The binder covers a helical surface of prefoldin subunit beta from Halobacterium salinarum, where lysines, arginines, glutamates and glutamines surround a few leucines and valines. All structures and outcomes here are a model's predictions, plausible but untested by experiment.

Target: MQGNLPPEAQEKLEQLQDLQEKAQNVATQKQQAEQQLSEAETALDALGDIEESTTMYREVGELLVETEYDNAHDDLDEKVSDLEVRVETLQKQEDRVQEQFESLQEELQDMLGGAGGAMGGGPGA

Starting antibody Fv: VH: QVQLVQSGAEVKKPGASVKVSCKASGYRLIDHNTNWVRQAPGQGLEWMGWIMPEFKLTNYAQKVQGRVTMTADTSTSTAYMDLRSLRSDDTAVYYCARENKYRGADVIDVWGQGTTVTVSS VL: DIVMTQTPLSLSVTPGQPASISCKSSQSLVDSDGDNQLYWYLQKPGQPPQLLIYKASNRFSGVPDRFSGSGSGTDFTLKISRVEAEDVGIYYCMQGKKSPITFGQGTKVEIK

H: and L: mark the binder's heavy and light chains, each numbered sequentially. Residues without a prefix belong to the target.

Trial 1: what does H:D106L do, given that H:Asp106 in CDR-H3 lies against Lys92 and forms a salt bridge with it?

Result: The design is predicted to bind far more weakly. It has no reliable placement, so the lost charge pair is only a possible cause.

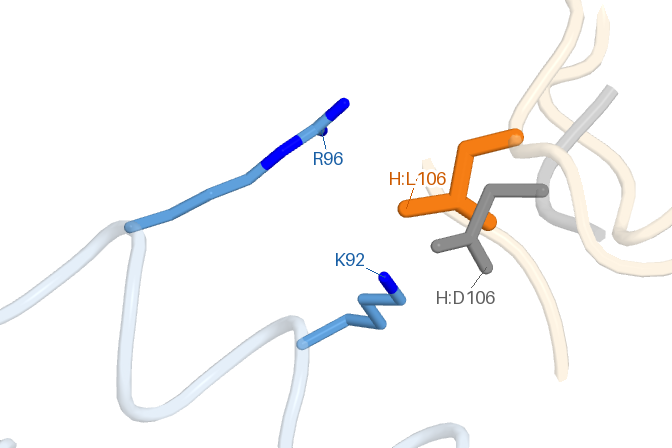
H:D106L near Lys92 and Arg96, with the old side chain gray, the new one orange and target residues blue. Only one of the repeated predictions is pictured each time, with dashes for its possible hydrogen bonds; a bond that most other predictions lack is treated as absent in the text.

Trial 2: H:Glu99, also in CDR-H3, forms a salt bridge with Arg96. What follows from H:E99T?

Result: Predicted binding is weaker. The binder sits differently, with threonine against Gly124, suggesting that the bridge helps position it.

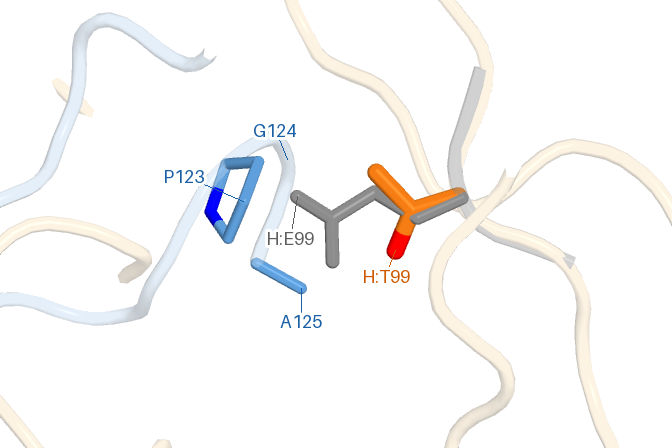
H:E99T near Pro123, Gly124 and Ala125, with the old binder overlaid on the new pose.

Trial 3: H:Asn33 in CDR-H1 hydrogen-bonds to Gln93, and H:Lys56 in CDR-H2 has a backbone hydrogen bond with Lys22. How do H:N33Y and H:K56D fare together?

Result: This variant is predicted to bind slightly more tightly and becomes the running best. Tyrosine rests against Lys92, Gln93 and Arg96, while aspartate keeps the backbone bond and adds a salt bridge to Lys22. Either broader packing or better charge matching could be responsible.

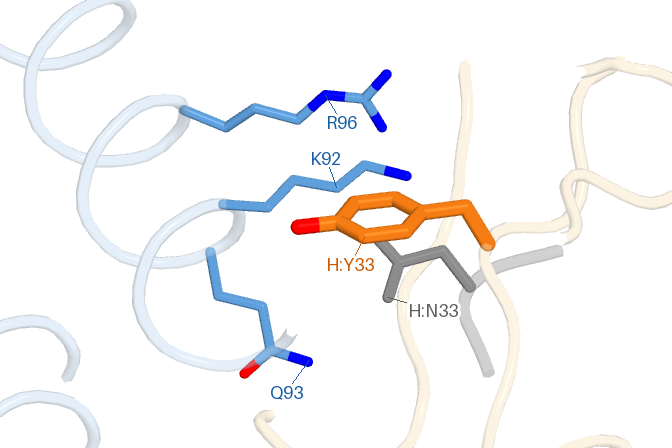
H:N33Y beside Lys92, Gln93 and Arg96.

Trial 4: H:Lys101 in CDR-H3 only grazes Glu88. What about H:K101L?

Result: Slightly tighter binding is predicted, and the change is kept. Leucine settles against Lys92, probably suiting its hydrocarbon stem better than another positive side chain does.

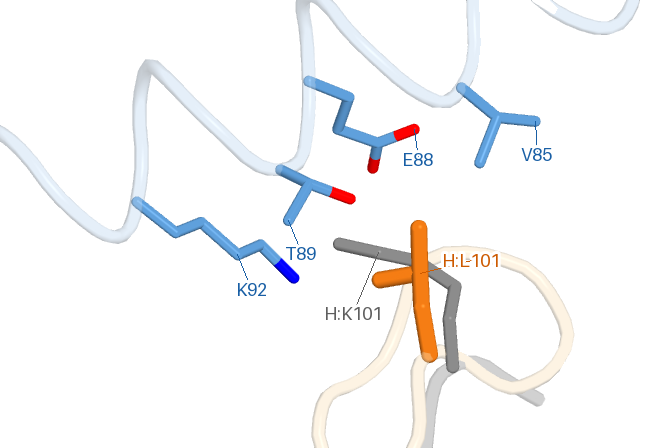
H:K101L among Val85, Glu88, Thr89 and Lys92.

Trial 5: H:Tyr33 now contacts Gln93 and Arg96, while H:Arg103 has no lasting target partner. What happens with H:Y33N and H:R103E?

Result: Predicted binding is about the same, so the running best stays. Asparagine regains its bond to Gln93, and glutamate just brushes Lys92. The hydrogen bond may offset the lost ring.

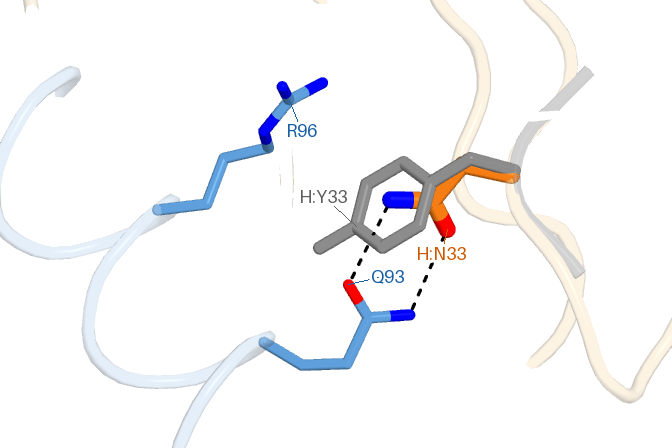
H:Y33N beside Gln93 and Arg96.

Trial 6: H:Leu101 leans on Lys92, and L:Lys97 skims the target's Glu99. What do H:L101K and L:K97L bring?

Result: The variant is predicted to bind more weakly. H:Lys101 lies against Glu88, L:Leu97 finds no steady partner, and L:Ser99 loses its backbone bond to Glu99. Either change could contribute.

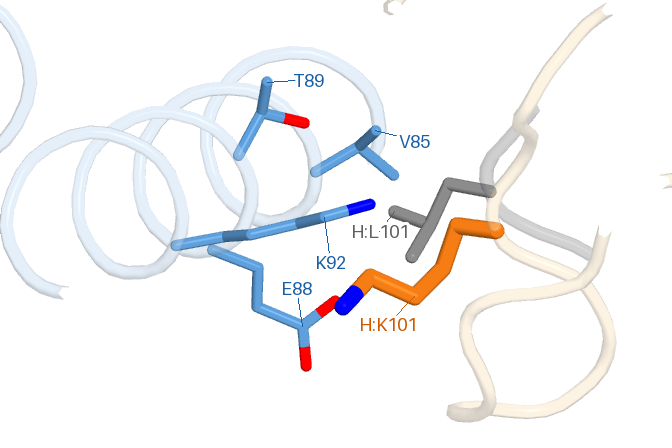
H:L101K among Val85, Glu88, Thr89 and Lys92.

Trial 7: H:Asp106 still pairs with Lys92. How does H:D106L fare in the present running best?

Result: Predicted binding hardly moves, and the change is not kept. Leucine retains contact with Lys92, so packing may substitute for the salt bridge. The contrast with trial 1 shows how much an outcome can depend on the surrounding sequence.

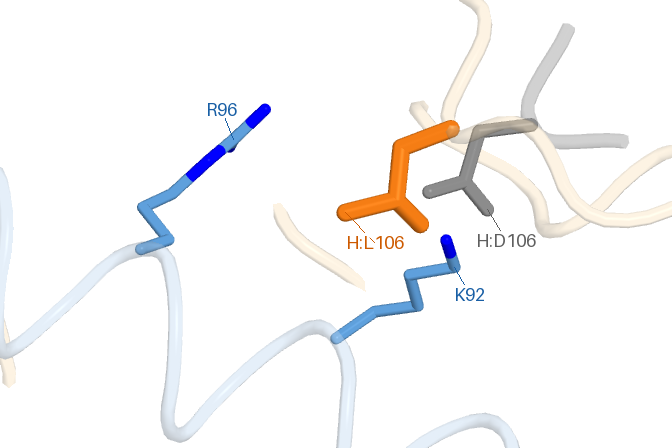
H:D106L near Lys92 and Arg96.

Trial 8: with H:Glu99 bridging to Arg96 and H:Leu101 against Lys92, what comes of H:E99Q and H:L101Y?

Result: Much weaker binding is predicted, with no dependable pose. Neutralizing the glutamate is a plausible cause, consistent with trial 2, though the bulky tyrosine may also matter.

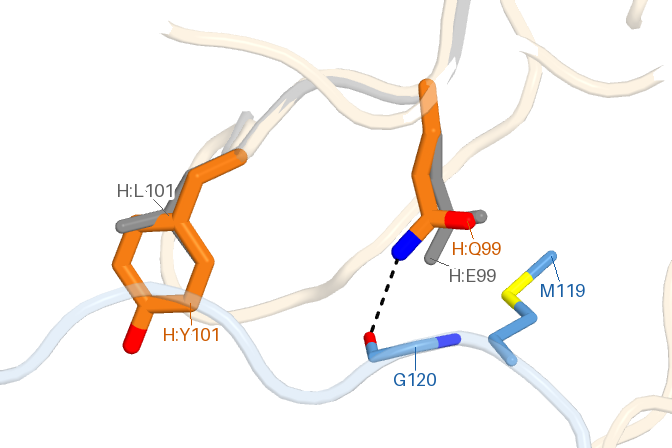
H:E99Q and H:L101Y near Met119 and Gly120, with the old binder overlaid on the new pose.

Trial 9: H:Asp56 has a backbone bond with Lys22, and H:Leu101 touches Lys92. What if H:D56P accompanies H:L101K?

Result: The design is expected to bind more weakly. Proline preserves the backbone bond, lysine scarcely reaches Glu88, and H:Asn59 leaves Gln100. Losing leucine's packing or aspartate's charge may explain the decline.

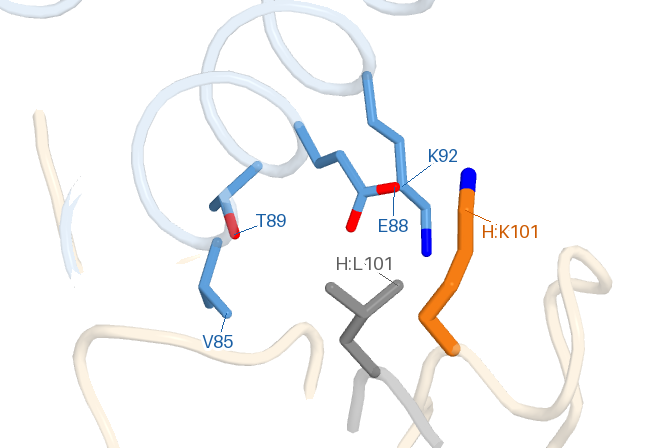
H:L101K among Val85, Glu88, Thr89 and Lys92.

Trial 10: H:Tyr33 covers Gln93 and Arg96, and H:Leu101 meets Lys92. How about H:Y33Q with H:L101K?

Result: Predicted binding is probably weaker. Glutamine hydrogen-bonds to Lys92, and lysine makes only glancing contact with Glu88. The bridge from H:Glu99 to Arg96 disappears, which could account for a loss.

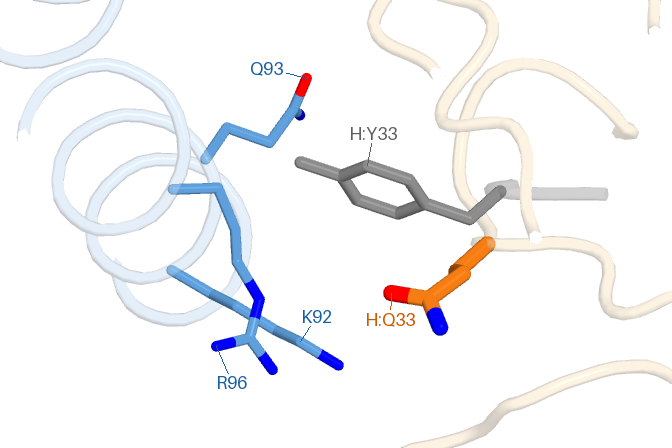
H:Y33Q beside Lys92, Gln93 and Arg96.

Trial 11: what happens when H:Y33Q replaces the ring on Gln93 and Arg96, and H:D56P replaces the aspartate whose backbone bonds to Lys22?

Result: The model predicts weaker binding. Glutamine touches Lys92 and hydrogen-bonds to Arg96, and proline keeps the backbone bond. However, H:Leu57 leaves Lys22 and H:Asn59 leaves Gln100, perhaps reflecting a poorer fit of CDR-H2.

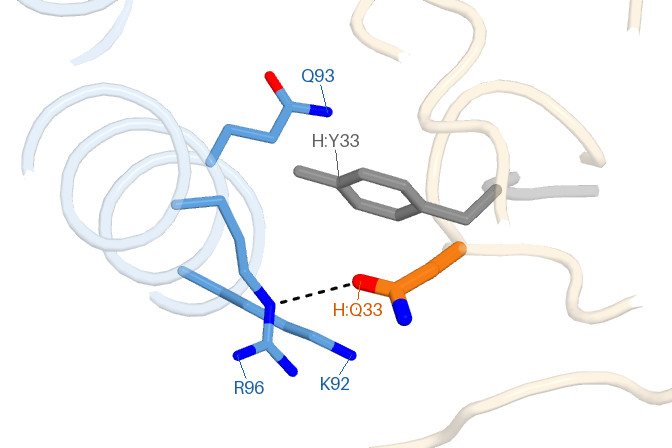
H:Y33Q beside Lys92, Gln93 and Arg96.

Trial 12: H:Phe55 nestles among Asn25, Val26, Gln29, Leu90 and Gln93, while H:Leu101 rests on Lys92. What do H:F55K and H:L101N do?

Result: This design is predicted to bind far more weakly and cannot be placed with confidence. Polar side chains probably cannot replace the nonpolar packing, although the two effects cannot be separated.

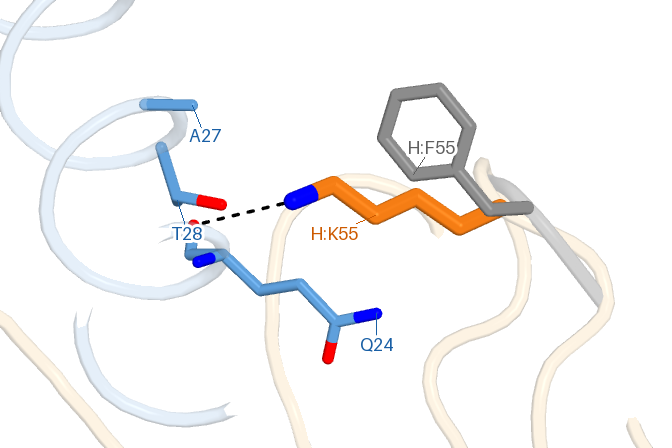
H:F55K near Gln24, Ala27 and Thr28, with the old binder overlaid on the new pose.

Trial 13: H:Asp106 bridges to Lys92, and L:Gln37 makes no consistent target contact. What follows from H:D106L plus L:Q37L?

Result: Predicted binding is essentially unchanged, and neither change is kept. H:Leu106 lies against Lys92, while L:Leu37 remains without a partner. A new salt bridge from L:Asp33 to Lys92 may help compensate for the lost one.

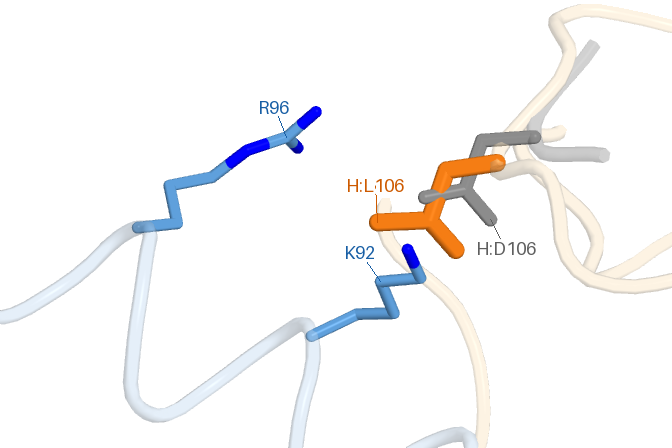
H:D106L near Lys92 and Arg96.

Trial 14: H:Glu99 pairs with Arg96, and L:Lys97 lightly touches the target's Glu99. How do H:E99Y and L:K97G fare?

Result: Binding is predicted to weaken. Tyrosine lies against Arg96 and hydrogen-bonds to it, glycine has no stable contact, and L:Ser99 loses its backbone bond. A neutral partner for Arg96 may be a poor substitute for an acid, though the glycine could share responsibility.

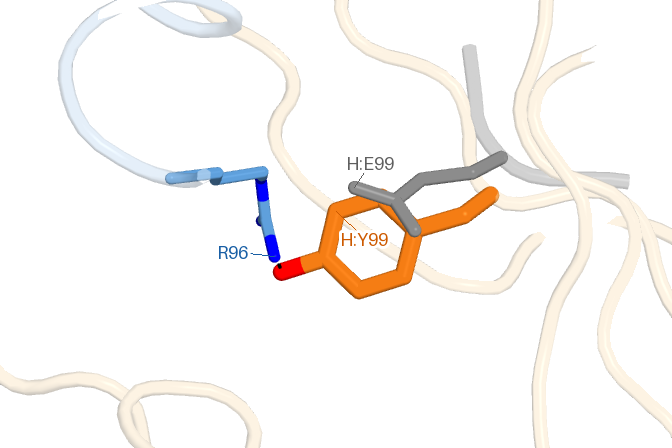
H:E99Y beside Arg96.

Trial 15: H:Glu54 forms a salt bridge with Arg86, and H:Asp56 has its backbone bond with Lys22. What about H:E54Q and H:D56P?

Result: Predicted binding is far weaker. Proline retains the backbone bond, but glutamine bonds to Gln29 instead of Arg86, and H:Phe55 shifts from Gln29 and Leu90 toward Lys22. The bridge may hold this loop in place, although proline's share is unknown.

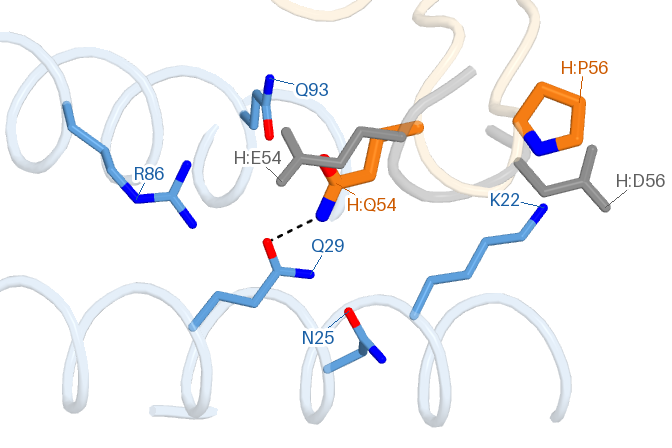
H:E54Q and H:D56P with Lys22, Asn25, Gln29, Arg86 and Gln93.

Trial 16: H:Tyr33 lies on Gln93 and Arg96, and H:Asp106 pairs with Lys92. What comes of combining H:Y33N and H:D106L?

Result: The design is predicted to bind more tightly and becomes the running best. Asparagine bonds to Gln93 and leucine rests on Lys92, while H:Met52 gains contact with Val97 and H:Leu57 with Leu19. Neither change brings a gain in its earlier trials, so the two may cooperate to seat the binder on these nonpolar residues.

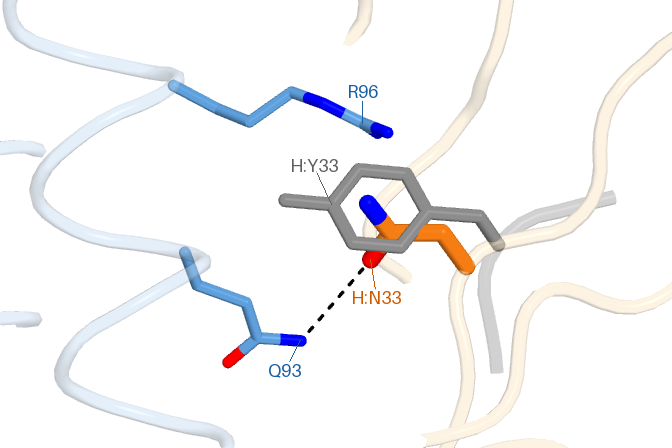
H:Y33N beside Gln93 and Arg96.

The overall best is this design, carrying H:K56D, H:K101L and H:D106L, with H:Asn33 restored. It is predicted to bind far more tightly than the start, and its modelled interface has moderate confidence.

Final design: VH: QVQLVQSGAEVKKPGASVKVSCKASGYRLIDHNTNWVRQAPGQGLEWMGWIMPEFDLTNYAQKVQGRVTMTADTSTSTAYMDLRSLRSDDTAVYYCARENLYRGALVIDVWGQGTTVTVSS VL: DIVMTQTPLSLSVTPGQPASISCKSSQSLVDSDGDNQLYWYLQKPGQPPQLLIYKASNRFSGVPDRFSGSGSGTDFTLKISRVEAEDVGIYYCMQGKKSPITFGQGTKVEIK

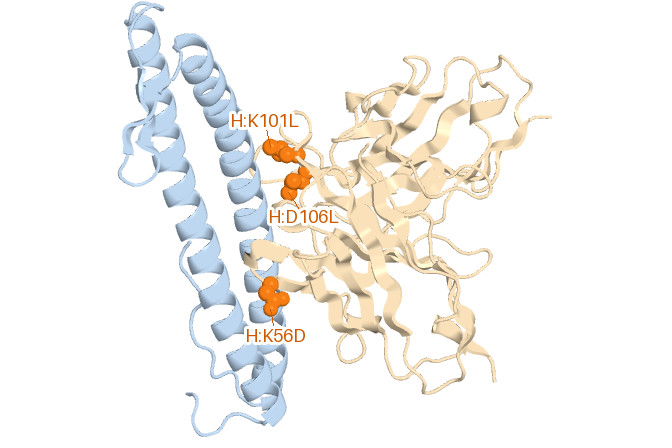
The whole final complex, with the target pale blue, the binder pale orange and side chains that differ from the start as orange spheres.

For this target, the predictions favor acids facing the arginines: H:Glu54 for Arg86 and H:Glu99 for Arg96. They also favor nonpolar packing from CDR-H2, with H:Phe55 between Val26 and Leu90. H:Trp50, H:Met52 and H:Leu57 extend that packing across Arg96, Val97 and Leu19, though no trial varies them.

Near Lys92, opposite charge is not always preferred. The favored combination is H:Leu101, which ends up against Val85 and Glu88, H:Leu106 on Lys92, and the small, polar H:Asn33 bonding to Gln93. H:Asp56 appears to suit Lys22, though its effect is never isolated.

The predictions argue against neutralizing either glutamate or returning to H:Lys101. Designs with H:Lys55, H:Pro56 or H:Gln33 also tend to fall behind, always alongside another change. H:D106L should not be judged apart from its neighbors, since its predicted effect ranges from a large loss to a part in the best design.